We start with a nanobody sitting against a DUF2203 domain-containing protein from Caldivirga.

The nanobody's sequence: EVQLVESGGGVVQPGGSLRLSCAASGSTVSSLDLYWYRQAAGIERELIATILVGMPAIYVDSVKGRFTISRDNSENTMYLQMNSLRAEDTGLYYCAATRFYPLNQLLYWGQGTLVTVSS

The target's sequence: MGRRRRRRTFTVDEANTVINEIRPILGGLMEAYRSGNLATIHEQSMWLIKLSRRLGFMINTRLGIVHFPTLYRGSYRVVLCYRYGEPRVMYWHWIDSHIRMRIRDVKLFGPSGGIKNEEAS

In silico complex, binder last:
Amino acid sequence: MGRRRRRRTFTVDEANTVINEIRPILGGLMEAYRSGNLATIHEQSMWLIKLSRRLGFMINTRLGIVHFPTLYRGSYRVVLCYRYGEPRVMYWHWIDSHIRMRIRDVKLFGPSGGIKNEEAS
Amino acid sequence: EVQLVESGGGVVQPGGSLRLSCAASGSTVSSLDLYWYRQAAGIERELIATILVGMPAIYVDSVKGRFTISRDNSENTMYLQMNSLRAEDTGLYYCAATRFYPLNQLLYWGQGTLVTVSS
Repeated sequence: MGRRRRRRTFTVDEANTVINEIRPILGGLMEAYRSGNLATIHEQSMWLIKLSRRLGFMINTRLGIVHFPTLYRGSYRVVLCYRYGEPRVMYWHWIDSHIRMRIRDVKLFGPSGGIKNEEAS
Repeated sequence: EVQLVESGGGVVQPGGSLRLSCAASGSTVSSLDLYWYRQAAGIERELIATILVGMPAIYVDSVKGRFTISRDNSENTMYLQMNSLRAEDTGLYYCAATRFYPLNQLLYWGQGTLVTVSS
């Protein structure tokens, strides 16, 4: 395939918009795991998983970890990373790495990956 | 990609026992959060037991003390031991899994195995 717009990527601002929406649900889910409330675990996990599929982010509902696909310096092999309890999306990492890097410049993440070139994206 | 295959369902009398198995492939059961659901006719699927990585098993009250969820790492299989079965335990039983630490959180489902408790 030539140039295509099928890859869902997030800017830091877009990721934070999602986090602001889902943070209360994540909080309720973390409490449900602590209390053993299986009905709440099921309902809220299913809702978050369905939302993640629709919006194109990835979630670990058990640990409250949310990954957002993004473009960084020409690579799609990176995610923005949020863990429940953090105030906002502040970290990124390579898909194959568990070492989180601090976001130093939000403009480096998103449709252009910090590379100035695409007017049509 | 995680695949799950249930087995062990059948017909049993009230008070009887069955052991359900959920064989996994594509990941190890030690790295999965594992779940048993059941679905009676006309009722929505209910989560009844879970065995999460690093945590004790959790059960709904209606099965607590009668059902035991476990992992067998050598067979890469989760089990549900069901004792003191009642007519209301009749239904289709599904195992499900999520990866404990995935880049892509998906809920994987088995095909279901039928348990019938009748006299």

Each chain is numbered sequentially, without an antibody numbering scheme. The structures and the changes in binding are all computed predictions; nothing here has been measured.

The binder's framework lies along a target helix, with Tyr37 hydrogen-bonded to the target's His42, and Leu47 and Val60 against its Leu38. Another focus is target Arg62, which forms a salt bridge with Asp33 of CDR1 and meets Leu52, Met55 and the backbone of Val53 in CDR2. From CDR3, Phe100 rests on target Arg62 and Leu63, while Tyr101, Leu103 and Leu107 reach the target's His98, His67 and Met46, respectively.

Our first step, L107R, gives a better predicted binder and becomes the running best. This CDR3 side chain leans on target Met46 before and after, so the contacts do not explain the gain. Arginine's long carbon stem can plausibly stand in for leucine while its charged tip stays in water.

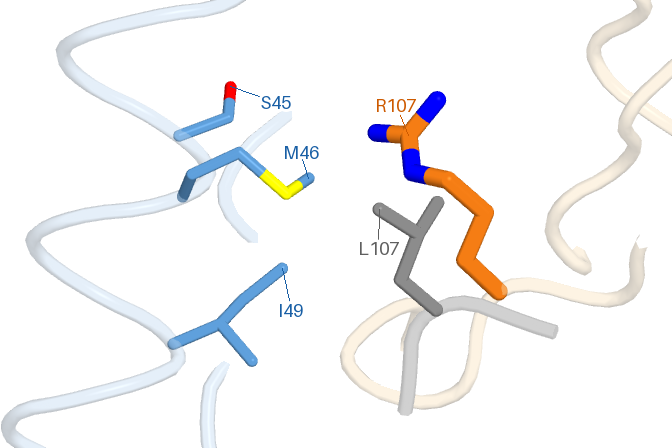
L107R beside target Ser45, Met46 and Ile49, with the old side chain in gray, the new one in orange and target residues in blue. Only one of the repeated predictions is pictured each time, with dashes for its possible hydrogen bonds; some don't hold up in repeat predictions, and the text doesn't count them.

Next come D33R and Y59E together, and predicted affinity falls sharply. The variant cannot be placed reliably on the target. Binder Asp33 had paired with target Arg62, whereas Tyr59 in CDR2 only grazed target Leu38. Turning a salt bridge into a meeting of positive charges is the likely problem, though the substitutions are not separated.

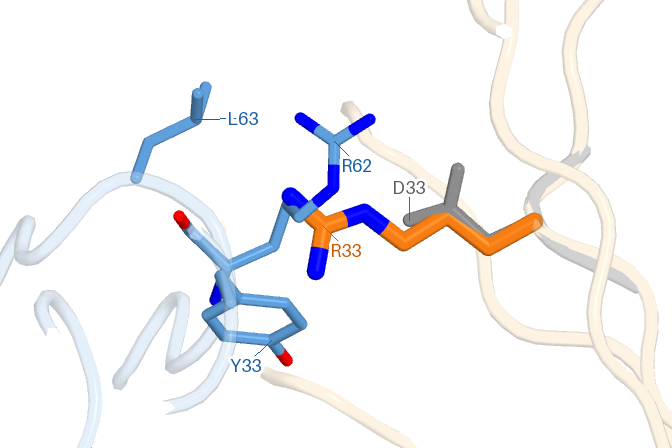
D33R near target Tyr33, Arg62 and Leu63, with the variant laid onto the earlier design's pose.

With I58F in CDR2, the design ranks worse. The ring keeps isoleucine's contacts with target Gly36 and Leu38 and adds Ser35. Over in CDR3, however, binder Asn104 and Gln105 lose their hydrogen bonds to target Ile59, and Gln105 finds other partners. That rearrangement may cost more than the ring gains.

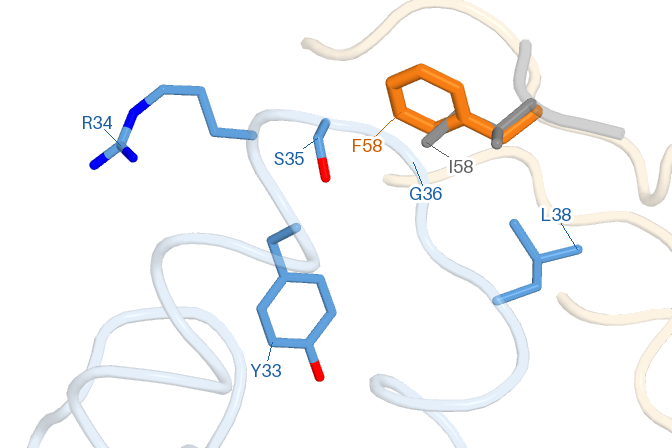
I58F among target Tyr33, Arg34, Ser35, Gly36 and Leu38.

Combining T50R with F100N makes a far poorer predicted binder, with no dependable bound arrangement. Thr50 in CDR2 had just brushed target Leu38, where a long, charged arginine may fit badly. Asparagine, meanwhile, lacks the ring that covered target Arg62 and Leu63. Either substitution could be responsible.

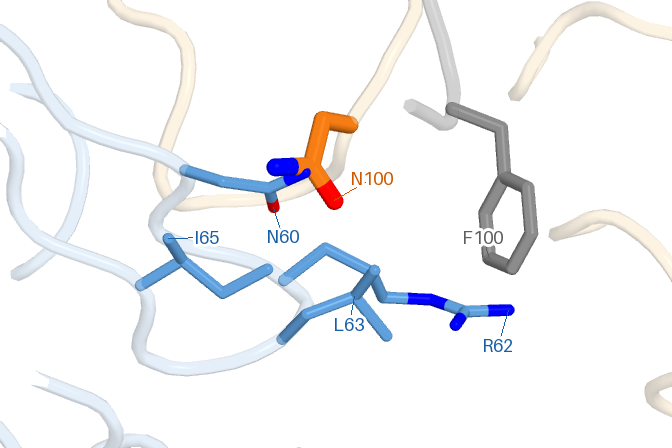
F100N superimposed on the earlier pose, with target Asn60, Arg62, Leu63 and Ile65.

Now we pair F100Y and Q105E in CDR3, and predicted affinity falls. Tyr100 keeps its backbone hydrogen bond to target Asn60 but leaves Leu63. Glu105 gives up glutamine's packing against target Ile49 and Met58 and its side-chain bond to the Ile59 backbone. It bonds to target Thr61 instead, which apparently does not compensate.

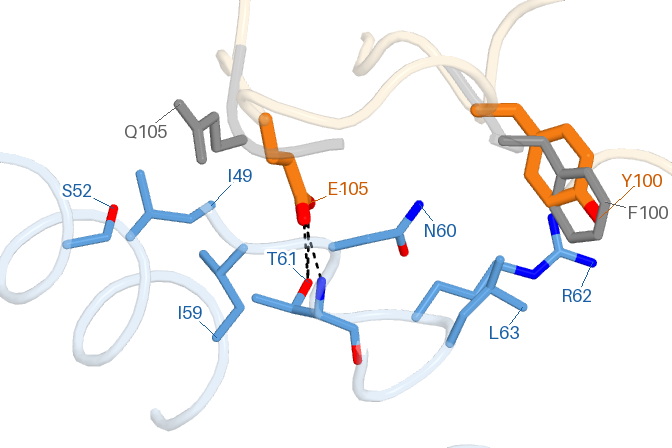
Q105E and F100Y, with target residues including Ile49, Ile59, Thr61, Arg62 and Leu63.

The substitution L52I ranks far worse. Leucine lay against target Tyr33 and Arg62; with its isomer, the complex can no longer be modelled with confidence. Size and greasiness hardly change, so we suspect shape: isoleucine branches next to the backbone, which this part of CDR2 may not accommodate.

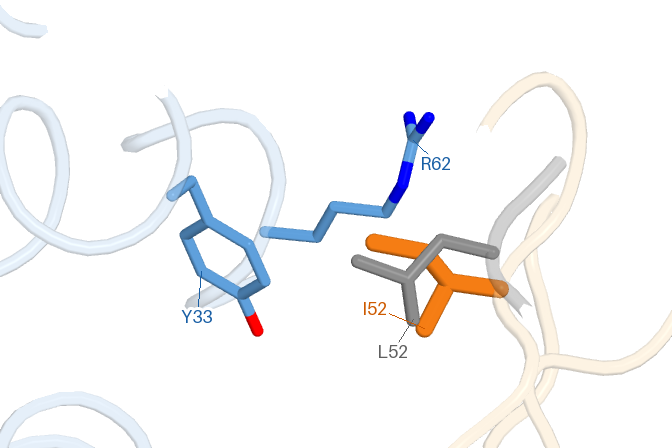
L52I next to target Tyr33 and Arg62.

Q105E on its own is a poorer predicted binder. Glutamate stays only loosely near the target, without glutamine's hydrogen bonds to target Ile59, and binder Pro102 and Asn104 lose backbone bonds to the same strand. Glutamine's amide can donate a hydrogen bond where a carboxylate cannot, which may be why the loop loosens.

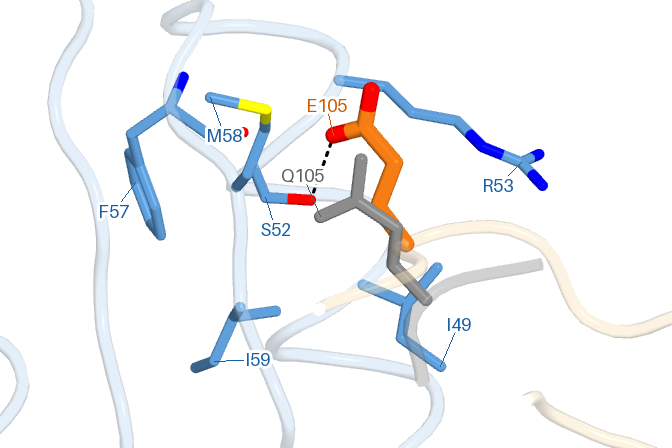
Q105E with target Ile49, Ser52, Arg53 and Phe57 through Ile59.

When F100L accompanies Q105A, the design ranks worse. Leu100 still touches target Leu63 but lets go of Asn60 and Arg62. Ala105 has little reach and no polar tip, and merely skims the surface glutamine held. Binder Leu103 also shifts off target Met58 and Ile59, suggesting a wider disturbance of CDR3.

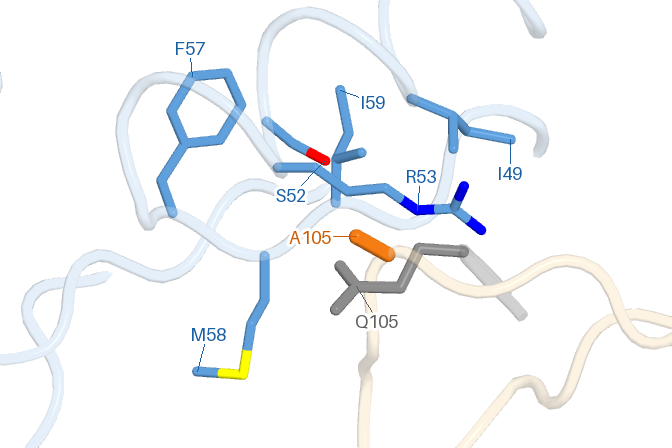
Q105A with target residues including Ile49, Ser52, Met58 and Ile59.

Predicted affinity falls a long way with M55D and Y101G, and no trustworthy pose emerges. In the running best, both binder residues make only glancing contact, Met55 near target Tyr33 and Arg62, and Tyr101 near target Asn60, Leu63 and His98. Lost contacts therefore explain little. Perhaps glycine makes CDR3 too flexible, or the new charge unsettles CDR2.

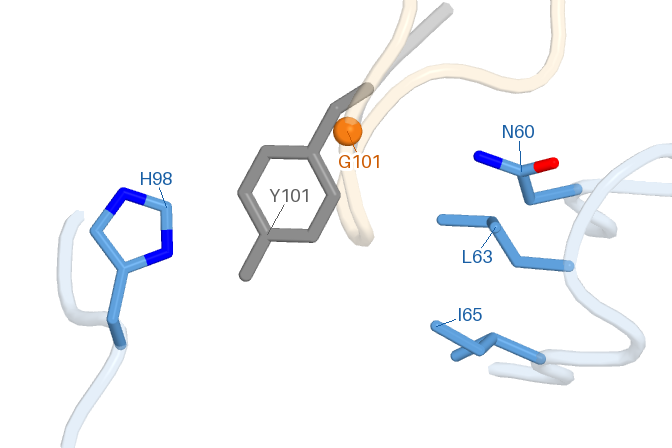
Y101G near target Asn60, Leu63, Ile65 and His98.

The next step joins F100Y to Q105W and gives a poorer predicted binder. Tyr100 holds target Asn60 and Leu63 but loses Arg62. Trp105 settles against target Arg53, abandoning the hydrogen bonds to Ile59. A larger surface seems a poor trade for those bonds, although the tyrosine may share the blame.

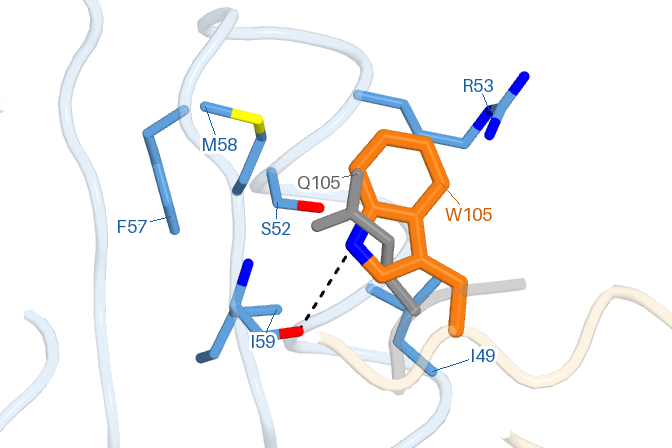
Q105W with target residues including Ile49, Arg53, Met58 and Ile59.

With L52F, predicted affinity rises, and the running best now carries it alongside L107R. Phenylalanine meets the same target residues as leucine, Tyr33 and Arg62, while binder Arg107 eases away from target Met46. A flat ring is a good partner for both tyrosine and arginine, and unlike isoleucine it has no branch beside the backbone. We can infer a better fit to the same neighbours.

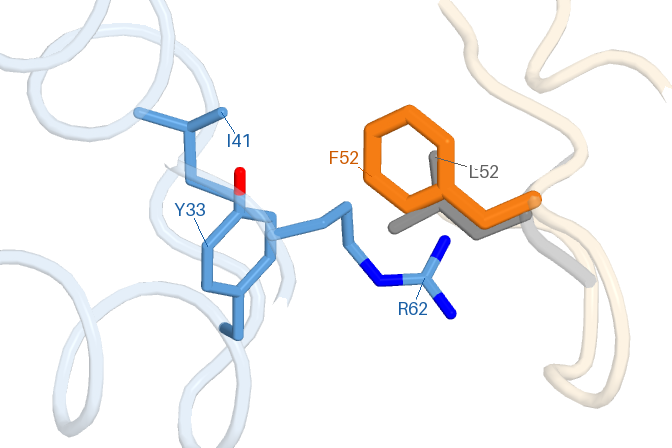
L52F with target Tyr33, Ile41 and Arg62.

On that background, F100N with Q105F ranks far worse. Phe105 spreads across target Met58, Ile59, Asn60, Ile65 and His67, but without glutamine's hydrogen bonds, and Asn100 scarcely reaches the target. Binder Asp33 also loses its packing against target Arg62, and binder Val53 its bond to that residue. The added contact apparently cannot offset these losses.

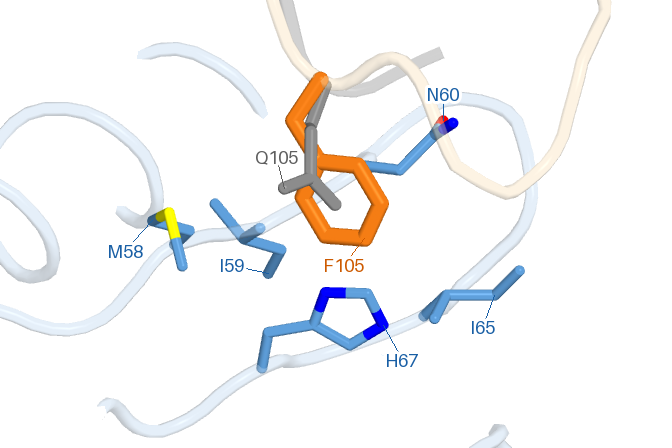
Q105F with target Met58, Ile59, Asn60, Ile65 and His67, the old binder laid onto the new pose.

P102T leaves predicted affinity about the same and is not carried forward. Either residue bonds to target Asn60 through its backbone, which may explain why the side chain matters little. Nearby, binder Leu103 gains contacts as Asn104 loses some.

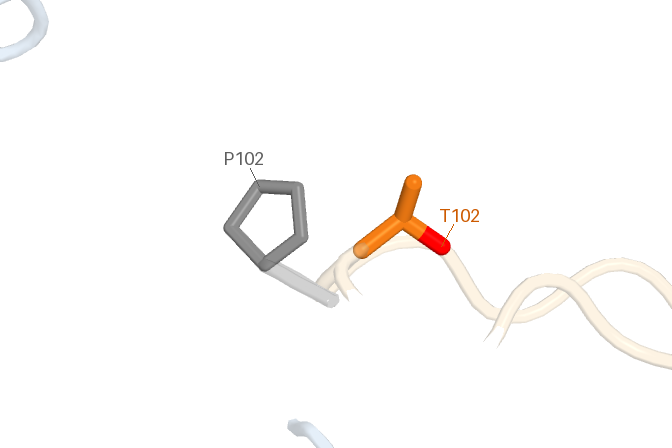
P102T, with no target residue close enough to be drawn.

Taken alone, Q105F ranks worse. The ring stays against target Met58, but the hydrogen bonds to Arg53 and Ile59 disappear, again suggesting that glutamine's polar chemistry matters. The setback is smaller than when F100N came too, which points to a real contribution from binder Phe100.

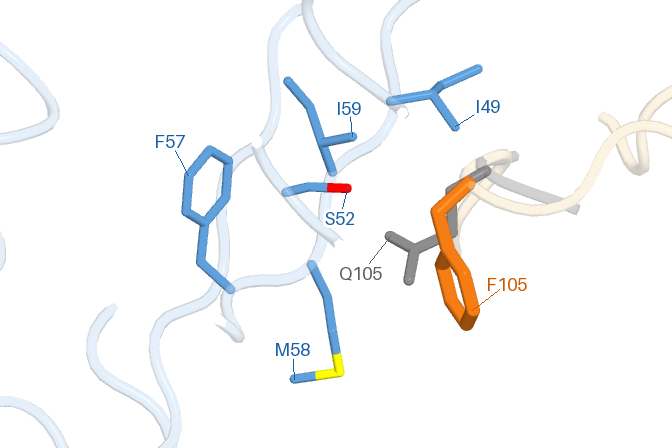
Q105F beside target Ile49, Ser52, Phe57, Met58 and Ile59.

D33G together with R107W yields a much poorer predicted binder. Trp107 lies against target Met46 and Ile49, but glycine removes the salt bridge to target Arg62. The pose shifts, and binder Val53 and Phe100 lose their backbone hydrogen bonds. Both steps that remove Asp33 fare very badly, suggesting an anchor, though neither changes it alone.

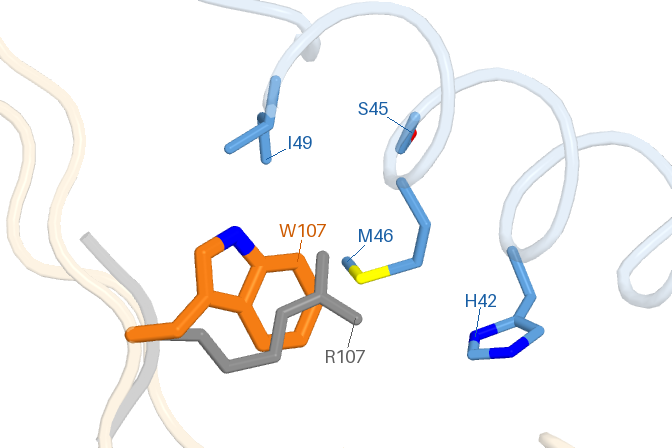
R107W with target His42, Ser45, Met46 and Ile49.

For L103Y with N104V, predicted affinity falls. Tyr103 keeps leucine's target partners, Met58, Ile59 and His67. Val104 keeps the backbone pairing with target Ile59 and reaches Ile49, but cannot reproduce asparagine's side-chain hydrogen bonds to Thr61. Binder Gln105 loses its bond to target Ile59 as well, so missing polar contacts are a plausible cause.

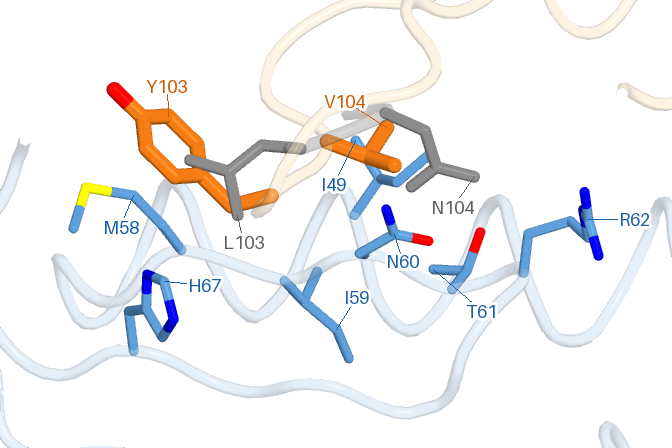
N104V and L103Y with target residues including Ile49, Met58, Ile59, Thr61 and His67.

N104V by itself also ranks worse. This time valine loses even the backbone pairing with target Ile59, along with the contacts to Asn60 and Thr61, and only brushes Met58. Binder Phe100, Pro102 and Leu103 shed contacts too. Valine is thus enough to cause a setback without the neighbouring tyrosine.

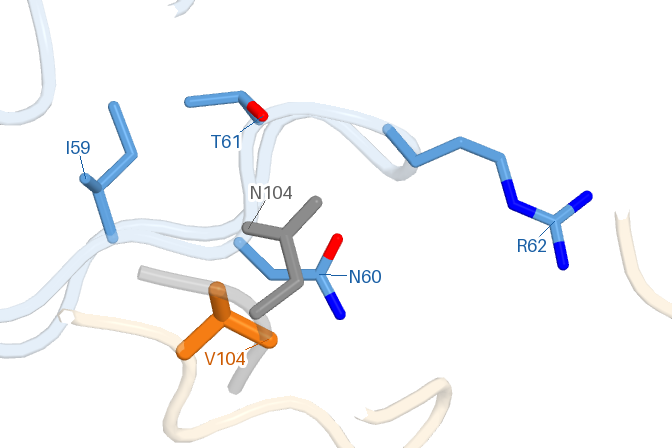
N104V beside target Ile59, Asn60, Thr61 and Arg62.

Then I58R arrives with N104G, giving a better predicted binder, and both join the running best. Arg58 leaves target Leu38, stays on Gly36 and hydrogen-bonds to the backbone of Tyr33 and Arg34. These lie at the end of a helix, where exposed carbonyl oxygens suit a positive donor.

Gly104 gives up asparagine's hydrogen bonds, and CDR3 resettles: binder Leu103 reaches target Val79 and bonds through its backbone to target His67. Binder Phe100 swaps its bond to target Asn60 for packing and leaves Leu63, while binder Phe52 comes off target Arg62. Glycine may permit a loop shape that valine does not, but we cannot credit either substitution separately.

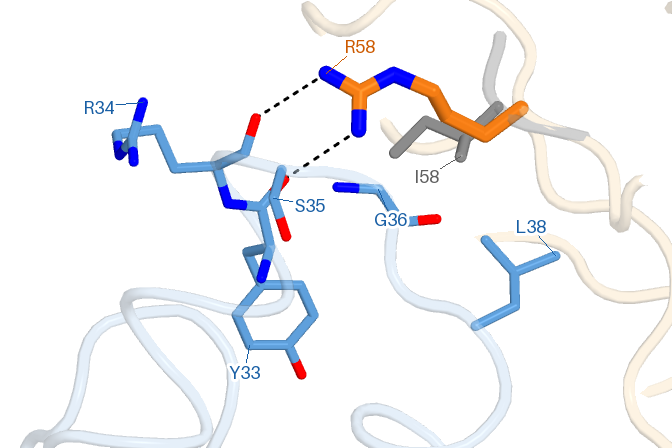
I58R among target Tyr33, Arg34, Ser35, Gly36 and Leu38.

With S31T in CDR1, the design ranks about level, and the running best keeps its serine. Neither side chain makes lasting contact with the target, so an extra methyl group presumably has little to act on.

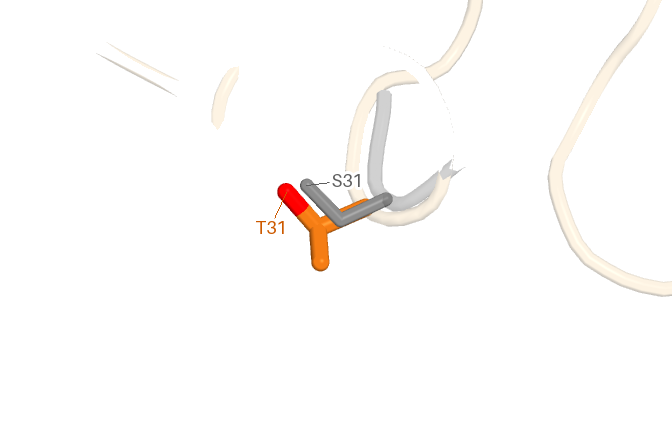
S31T, with no target residue near enough to appear.

The best design overall carries L52F, I58R, N104G and L107R. It is a far better predicted binder than the start, and its interface is modelled with confidence.

Its sequence: EVQLVESGGGVVQPGGSLRLSCAASGSTVSSLDLYWYRQAAGIERELIATIFVGMPARYVDSVKGRFTISRDNSENTMYLQMNSLRAEDTGLYYCAATRFYPLGQLRYWGQGTLVTVSS

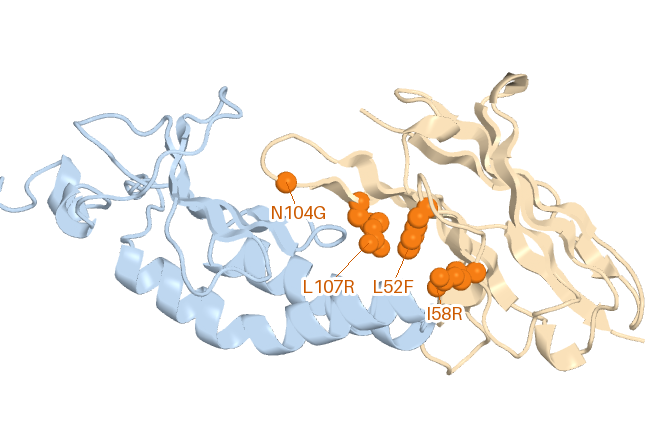
The whole final complex, with the target in pale blue, the binder in pale orange and side chains that differ from the start as orange spheres.

So what does this target want from a binder? Around target Arg62, the predictions favor an acidic partner at binder position 33, a backbone hydrogen bond from Val53 and a phenylalanine at 100. At binder position 52 they favor an aromatic ring, which ends up against target Tyr33 and Ile41. Target Leu38 and His42 stay covered by the binder's Tyr37, Leu47, Thr50 and Val60, though the framework residues among these are never varied.

They also favor arginine at binder position 58, bonding to the target's helix end, in combination with glycine at 104. On either side of that glycine, Leu103 fills a largely hydrophobic patch of target Met58, His67, Val79 and Ile95, and Gln105 offers a neutral amide that finally bonds to target Thr61. Arginine is preferred to leucine at 107, without a clear contact to explain it.

In the binder, the predictions argue against isoleucine at 52, phenylalanine at 58, valine at 104, and an acid or an aromatic ring at 105. On the evidence of paired substitutions, they also discourage replacing Asp33 or Phe100, or combining M55D with Y101G. Extra bulk alone is no dependable route to higher predicted affinity here, especially when it displaces hydrogen bonds along the target's strand.